A nanobody against NADH dehydrogenase 1 alpha subcomplex subunit 2

The target, NADH dehydrogenase [ubiquinone] 1 alpha subcomplex subunit 2 from Hymenolepididae: MSSLPRLSGVKELRFLFSPVNASSAGLREFISKNYGGLKNINPNVQFMIREANNSPARIYARYAFGKEHMVSADGCSSTDILKKFYELNSV

The starting nanobody: QVQLVESGGGLVQAEGSLRLSCLVSGDVPRLILMGWYRQAPGKQREFVARIFDDDDIKYADSVRGRFTISKDNSKKTLYLQMGSLQPEDTAVYYCRLQNPFLYWGQGTQVTVSS

The two are predicted to dock like this:
Amino acid sequence: MSSLPRLSGVKELRFLFSPVNASSAGLREFISKNYGGLKNINPNVQFMIREANNSPARIYARYAFGKEHMVSADGCSSTDILKKFYELNSV
Amino acid sequence: QVQLVESGGGLVQAEGSLRLSCLVSGDVPRLILMGWYRQAPGKQREFVARIFDDDDIKYADSVRGRFTISKDNSKKTLYLQMGSLQPEDTAVYYCRLQNPFLYWGQGTQVTVSS
């Protein structure tokens, strides 16, 4: 699985993670390898990256009408995180 | 042009079985994520099951143990084997593909009578 998803309905993505903790390593790797590609296929999505000491790895998706969904990426592999991105297009 | 066409719906008695098919036509390089969703009259569309191209499968709690999702990559077809059907399973069932773009089928009606 290598293709990055087009995210229907998502307005904003916020990544929160530790710059050093092992539990964020998968999200750091995902961002390092895929951030540019995600922006390219999702040019109208606002991306924000936030680092915090001792923060668990999290992804926040904001949709229309103020809806927000948090997805844990803590302890997840880069591959697991890609699948979680695909599932952001759930109904 | 990518199109999804569901078939196999119909009327069936409670405790019966149906097999739904979804044929993907058009120039599609990969079937990365496919799934089934359903919508009963007056309700929101709800998740039923999905399968990734590496055979990672997930079911809604309400259908786990009764429904089986599968695919045939050579035929570009997604299946949903529905067993132990109950009146509450009555809905229009929709096929969905993400590759990475999102495509929906037109839906097929499933009606379970008591």

Numbering is sequential along each chain, with no antibody scheme applied. The site comprised the target's N-terminal loop, Met1 to Ser8, its helical Ile41, and a C-terminal helix presenting Lys83, Tyr86, Glu87 and Asn89. The nanobody's CDR1 and CDR2 lay mainly against that helix, while CDR3 reached both helix and loop. All structures and outcomes were computed, and none was measured at the bench. Each round modified the current lead, initially the starting nanobody.

1. Leu102Gln replaced a CDR3 leucine that grazed the target's Ser8. Of the two, lead and variant, neither was predicted to be the better binder, and the lead was kept. The glutamine formed hydrogen bonds with the target's Ser8 and Asn89, which may merely have repaid the cost of removing its amide from water.

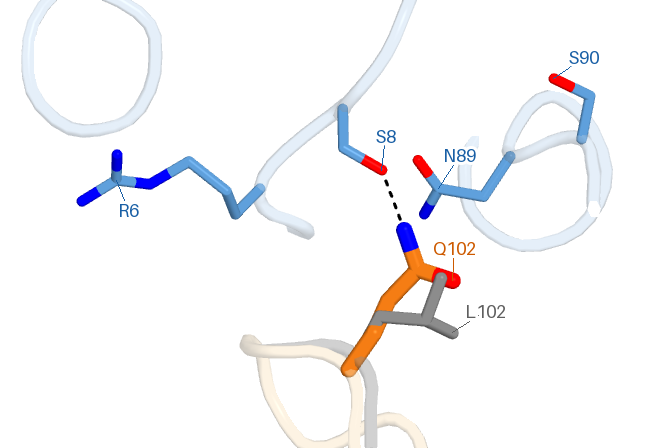
Leu102Gln near the target's Arg6, Ser8, Asn89 and Ser90, with the old side chain gray, the new one orange and target residues blue. Throughout, dashed lines are the polar contacts of just the one model drawn; the description keeps to bonds found in a majority of the models.

2. Asp54Tyr+Phe101Leu removed a CDR2 salt bridge to the target's Lys83 and a CDR3 ring lying against its Arg6. What the pair produced was far weaker predicted binding. The variant could not be placed with confidence; the lost charge pair was a plausible cause, though neither change was tested alone.

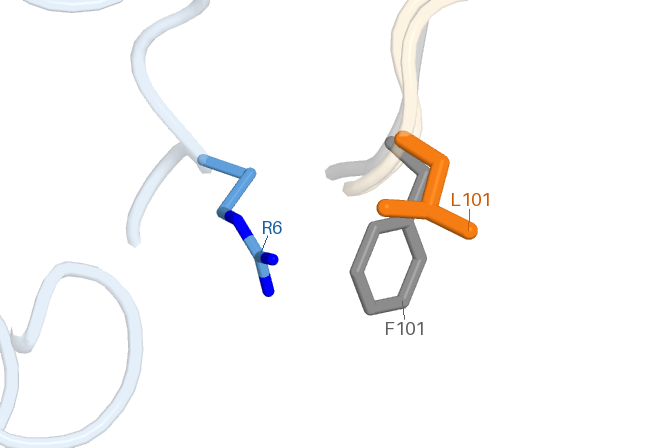
Phe101Leu beside the target's Arg6, superposed on the lead's pose.

3. Asn99Ile altered a CDR3 residue with no stable contact to the target. Modelled in complex, the variant seemed a much weaker binder and had no reliable pose. Direct contacts did not explain this; the asparagine may have helped to shape its loop.

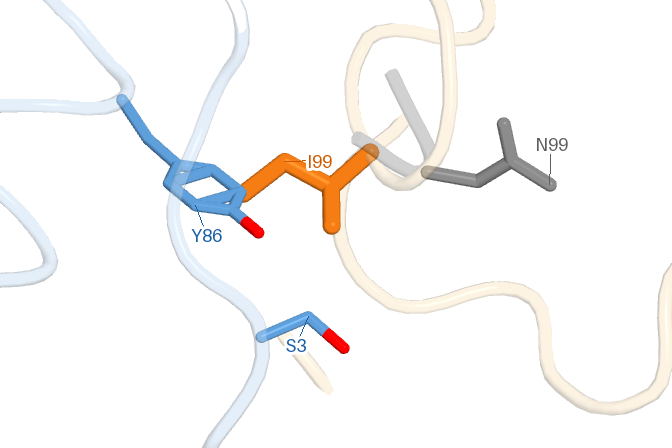
Asn99Ile near the target's Ser3 and Tyr86, superposed on the lead's pose.

4. Ile32Leu+Asp53Tyr changed a CDR1 residue resting on the target's Met1 and Tyr86, and a CDR2 residue that brushed Met1. The computed verdict was severe impairment. No trustworthy complex emerged, so the altered branching at 32 could not be separated from the added bulk at 53.

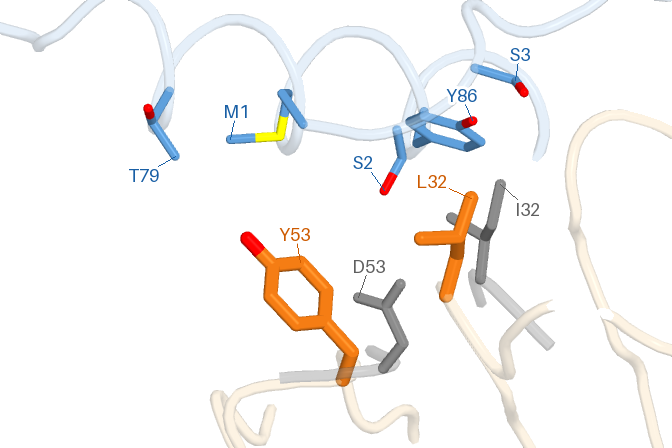
Ile32Leu+Asp53Tyr with the target's Met1, Ser2, Ser3, Thr79 and Tyr86.

5. Arg96Glu reversed the charge of a CDR3 residue hydrogen-bonded to the backbone of the target's Asn89. Predicted binding improved, and the variant became the current lead. Glu96 bonded to the target's Ser90, while the binder's Tyr37 met Ser90 and its Lys58 paired with the target's Glu87. Although the binder's Pro100 left the target's Ile41, a small resettling along the helix probably supplied the gain.

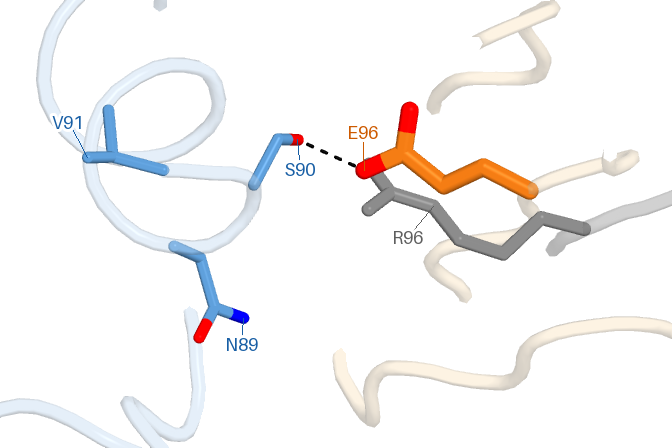
Arg96Glu beside the target's Asn89, Ser90 and Val91.

6. Arg30Tyr+Phe52Met+Lys58Ile+Gln98Glu touched all three CDRs. On the target, Arg30 had skimmed Met1 and Ser3, Phe52 had covered Lys83 and Tyr86, Lys58 had paired with Glu87, and Gln98 had hydrogen-bonded to Asn89, Ser90 and the Tyr86 backbone. The mutant's predicted binding was greatly diminished, its placement uncertain. Among several possible causes, glutamate could not donate hydrogen bonds as glutamine had.

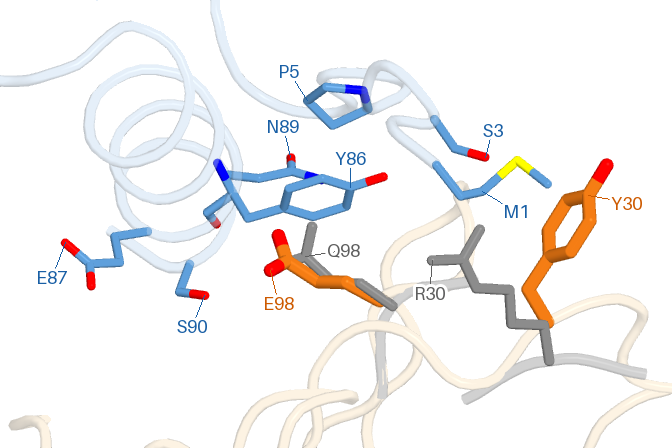
Gln98Glu and Arg30Tyr near the target's Met1, Ser3, Tyr86, Asn89 and Ser90, superposed on the lead's pose.

7. Lys58Arg exchanged the CDR2 cation paired with the target's Glu87. Neither lead nor variant had a clear predicted advantage, so the lead stayed. Arginine bridged both Asp80 and Glu87 of the target but approached its Lys83, and that repulsion may have cancelled the extra attraction.

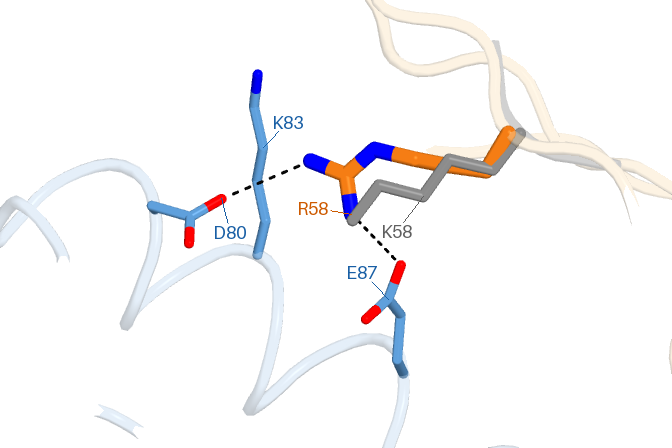
Lys58Arg among the target's Asp80, Lys83 and Glu87.

8. Arg50Phe+Pro100Val removed a CDR2 salt bridge to the target's Glu87 and a CDR3 proline that touched its Pro5 and Tyr86 and shared a backbone hydrogen bond with its Arg6. The result was much weaker modelled binding. The nanobody adopted another pose, with Phe50 against the target's Asn44 and Val100 making no lasting contact. Disturbing helix and loop contacts together probably dislodged it.

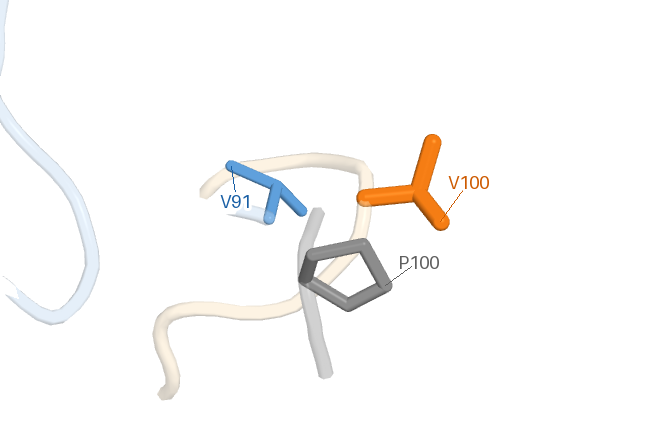
Pro100Val and the target's Val91, with the lead superposed on the variant's pose.

9. Arg30Leu+Ile32Asn+Glu96Asn+Leu102Gln changed residues that met, respectively, the target's N-terminus (lightly), Tyr86, Ser90 and Asn89. In the model, this variant appeared a far poorer binder, with no dependable orientation. A polar asparagine may have suited the Tyr86 ring badly, but it was only one of four changes.

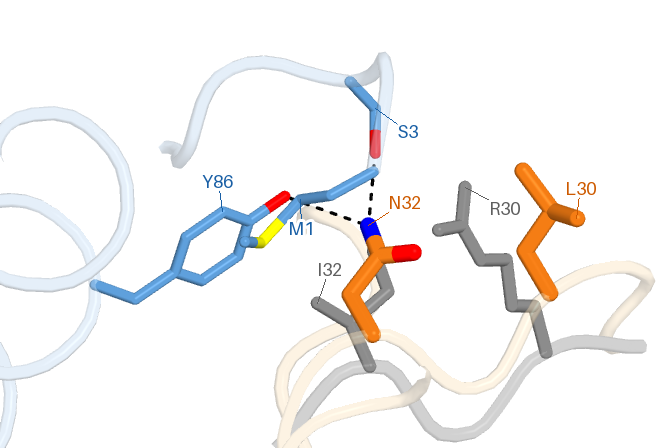
Ile32Asn and Arg30Leu with the target's Met1, Ser3 and Tyr86.

10. Ile32Phe+Arg50Lys+Gln98Arg+Leu102Arg replaced two residues against the target's Tyr86 (32 and 98), one paired with its Glu87 (50) and one against its Asn89 (102). The predicted verdict was heavy impairment. The complex was not convincingly modelled; crowding around Tyr86, or new positive charge near the target's Arg6, might have been responsible.

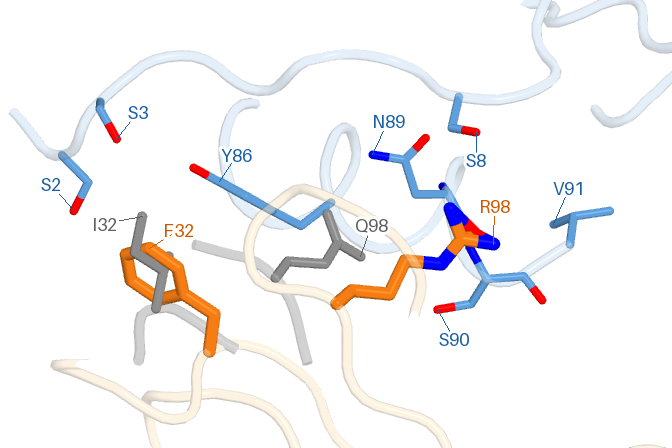
Gln98Arg and Ile32Phe near the target's Ser3, Ser8, Tyr86, Asn89 and Ser90.

11. Ile32Met+Phe52Glu+Pro100Phe+Leu102Thr altered three residues surrounding the target's Tyr86, plus the leucine against its Asn89. Computed binding was sharply impaired, and no pose was credible. One suspect was Glu52, which traded an aromatic face for a negative charge near the target's Glu87.

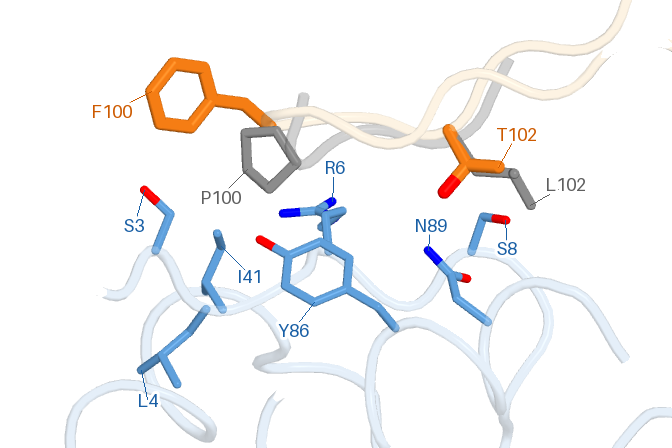
Pro100Phe and Leu102Thr near the target's Arg6, Ser8, Ile41, Tyr86 and Asn89, superposed on the lead's pose.

12. Phe52Ile+Asp54Trp+Lys58Tyr+Glu96Leu removed the ring over the target's Lys83 and Tyr86, salt bridges to its Lys83 and Glu87, and a hydrogen bond to its Ser90. Predicted binding of this mutant fell steeply, leaving its position unresolved. Uncharged, largely hydrophobic replacements were probably poor partners for so polar a helix.

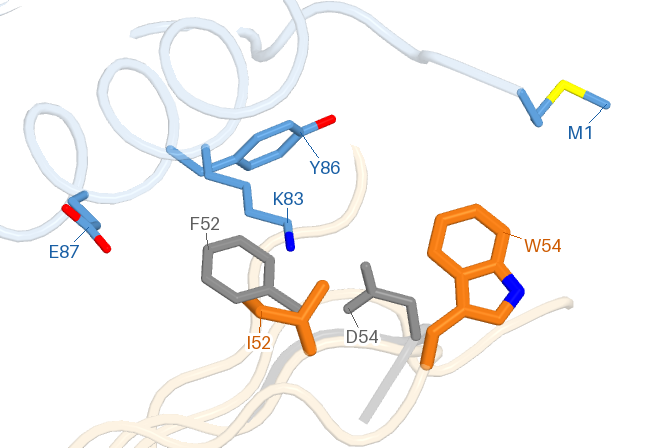
Asp54Trp and Phe52Ile near the target's Met1, Lys83, Tyr86 and Glu87, superposed on the lead's pose.

13. Asn99Ile was tried again, now alongside Glu96; the asparagine still had no regular partner on the target. Of the two designs, the better predicted binder was the lead. Ile99 made no steady contact either, but the binder's Pro100 lost its backbone bond to the target's Arg6, and its Phe52 left the target's Tyr86. This supported an indirect role in shaping CDR3.

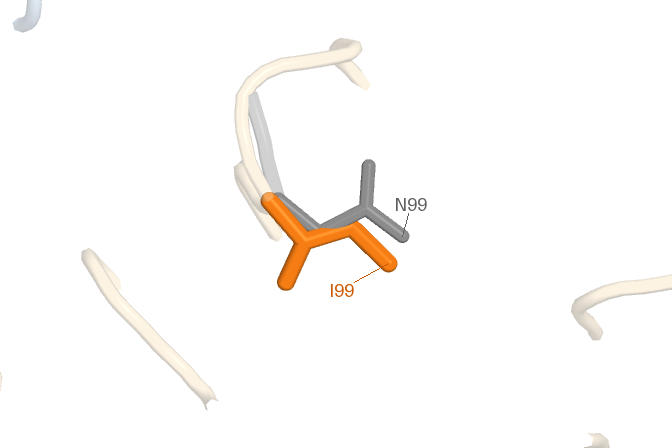
Asn99Ile, with no target residue close enough to be drawn.

14. Phe52Ile alone replaced the CDR2 ring over the target's Lys83 and Tyr86. What it produced was far weaker predicted binding, without a secure pose. Hydrophobicity was apparently insufficient here, as a branched side chain could not reproduce the broad, flat surface of phenylalanine.

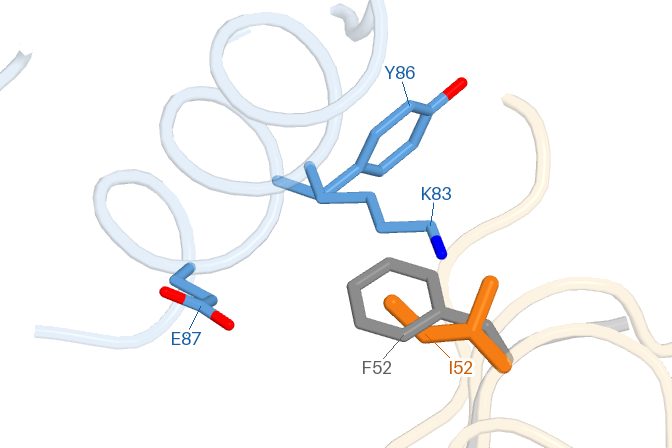
Phe52Ile beside the target's Lys83, Tyr86 and Glu87, superposed on the lead's pose.

15. Arg50His+Phe101Glu replaced the arginine paired with the target's Glu87 and the ring against its Arg6. Modelled in complex, the variant seemed a stronger binder, and it became the current lead. His50 still touched Glu87 without the salt bridge, while Glu101 kept contact with Arg6 and added a salt bridge to it. That charge pair may have outweighed the losses, which included the backbone bond from the binder's Pro100, but neither substitution was isolated.

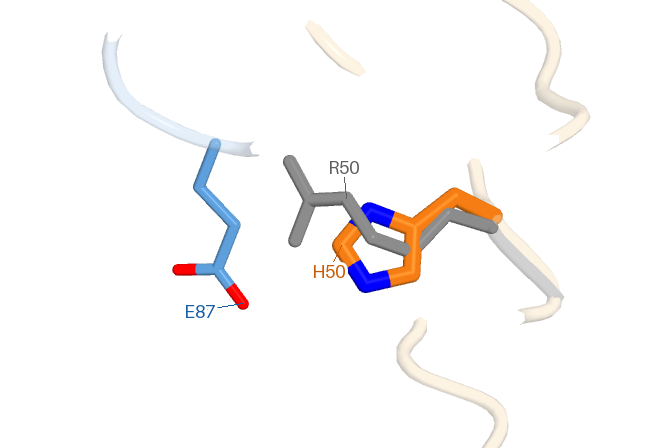
Arg50His beside the target's Glu87.

16. Asp53Trp+Glu96Arg enlarged a residue that grazed the target's Ser2 and replaced the glutamate bonded to its Ser90. The computed verdict was impairment. Trp53 lay against the target's Lys83, and Arg96 regained its Asn89 backbone. However, the binder's Arg45 and Gln98 lost hydrogen bonds to the target's Ser90, and Gln98 another to its Tyr86, which perhaps cost more than was gained.

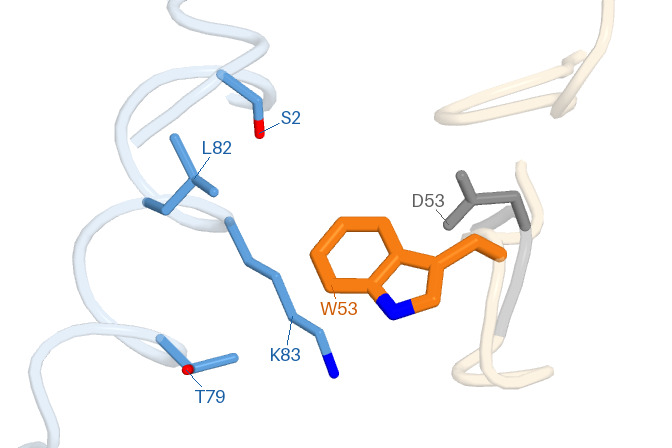
Asp53Trp near the target's Ser2, Thr79, Leu82 and Lys83.

17. Asp53Trp+Pro100Gln combined the same change near the target's Ser2 with replacement of the proline against its Ser3, Pro5 and Tyr86. Predicted binding was impaired. On the target, Trp53 covered Thr79 and Lys83, while Gln100 reached Ile41 and restored the backbone bond to Arg6. Tyr86, though, lost contact with the binder's positions 52 and 100, a possible reason for the decline.

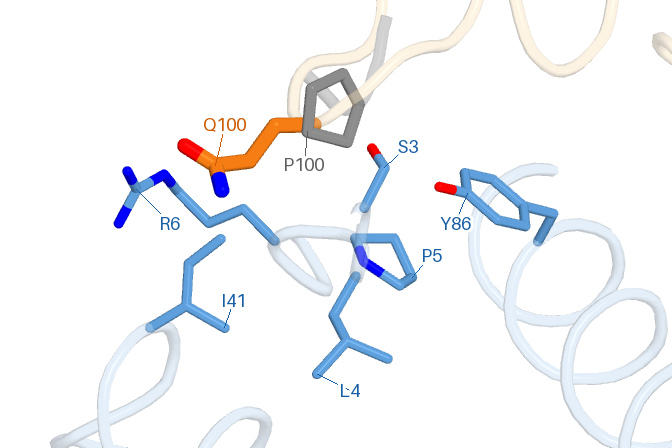
Pro100Gln near the target's Ser3, Pro5, Arg6, Ile41 and Tyr86.

18. Asp53Trp+Glu96Arg+Pro100Gln+Leu102Gln merged the previous two sets and also replaced the leucine against the target's Asn89. The mutant's predicted binding was enhanced, making it the current lead. Trp53 and Gln100 repeated their contacts from round 17. Arg96 bonded to the target's Ser90 and Asn89 backbone, and Gln102 to its Ser8 and Asn89, although the binder's Lys58 lost its salt bridge. Since none of the subsets tried had helped, the substitutions probably cooperated, tying the target's loop and helix together through CDR3.

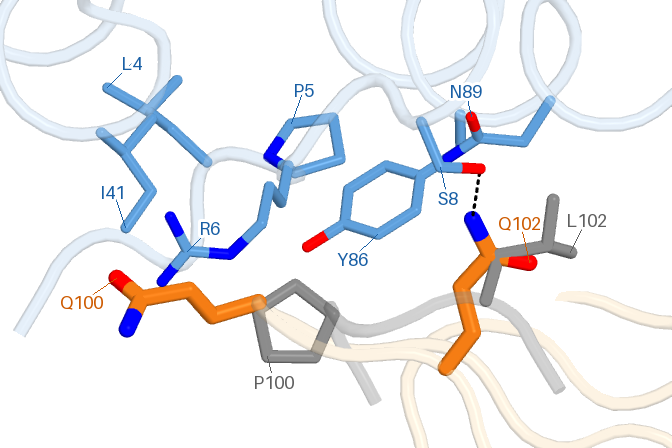
Pro100Gln and Leu102Gln near the target's Arg6, Ser8, Ile41, Tyr86 and Asn89.

19. Ile32Tyr+Leu33Ile+Phe52Tyr+Asp54His changed three residues against the target's Tyr86 and an aspartate paired with its Lys83. Of the two, the lead was by far the better predicted binder. The variant found no convincing pose, perhaps because a close fit around Tyr86 and a charge pair were disturbed together.

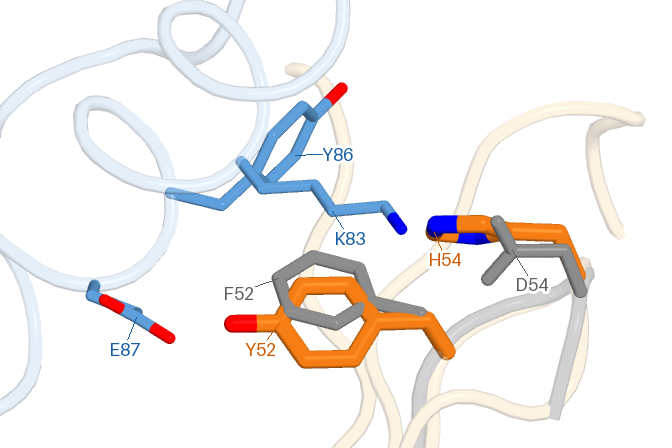
Phe52Tyr and Asp54His near the target's Lys83, Tyr86 and Glu87, superposed on the lead's pose.

The best design was that of round 18, carrying Arg50His+Asp53Trp+Pro100Gln+Phe101Glu+Leu102Gln, with position 96 back to arginine. It was predicted to bind far better than the starting nanobody, through a confidently modelled interface.

The final nanobody: QVQLVESGGGLVQAEGSLRLSCLVSGDVPRLILMGWYRQAPGKQREFVAHIFWDDDIKYADSVRGRFTISKDNSKKTLYLQMGSLQPEDTAVYYCRLQNQEQYWGQGTQVTVSS

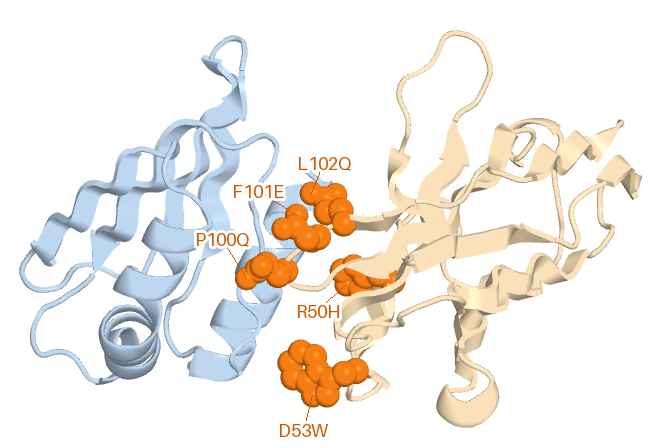
The whole final complex, target pale blue and binder pale orange, with side chains that differ from the start as orange spheres.

The predictions favored a snug nonpolar cover for the target's Tyr86, made from the binder's Ile32, Leu33 and Phe52, with polar partners around it. On the target's helix, Lys83 was matched by the binder's Asp54 and Asp56, Glu87 by a hydrogen-bonding His50, and Asn89 and Ser90 by Tyr37, Arg96, Gln98 and Gln102 between them. On the target's loop, Arg6 was matched by the binder's acidic Glu101 and the backbone of Gln100. Trp53, Gln100 and Gln102 were favored only in combination, and the preferred charge at 96 appeared to depend on the other substitutions.

The predictions argued most directly against isoleucine in place of Phe52 or of Asn99, which mattered without a steady target contact. They also discouraged replacing Ile32, Asp54 or Gln98, although those changes were only ever tested alongside others.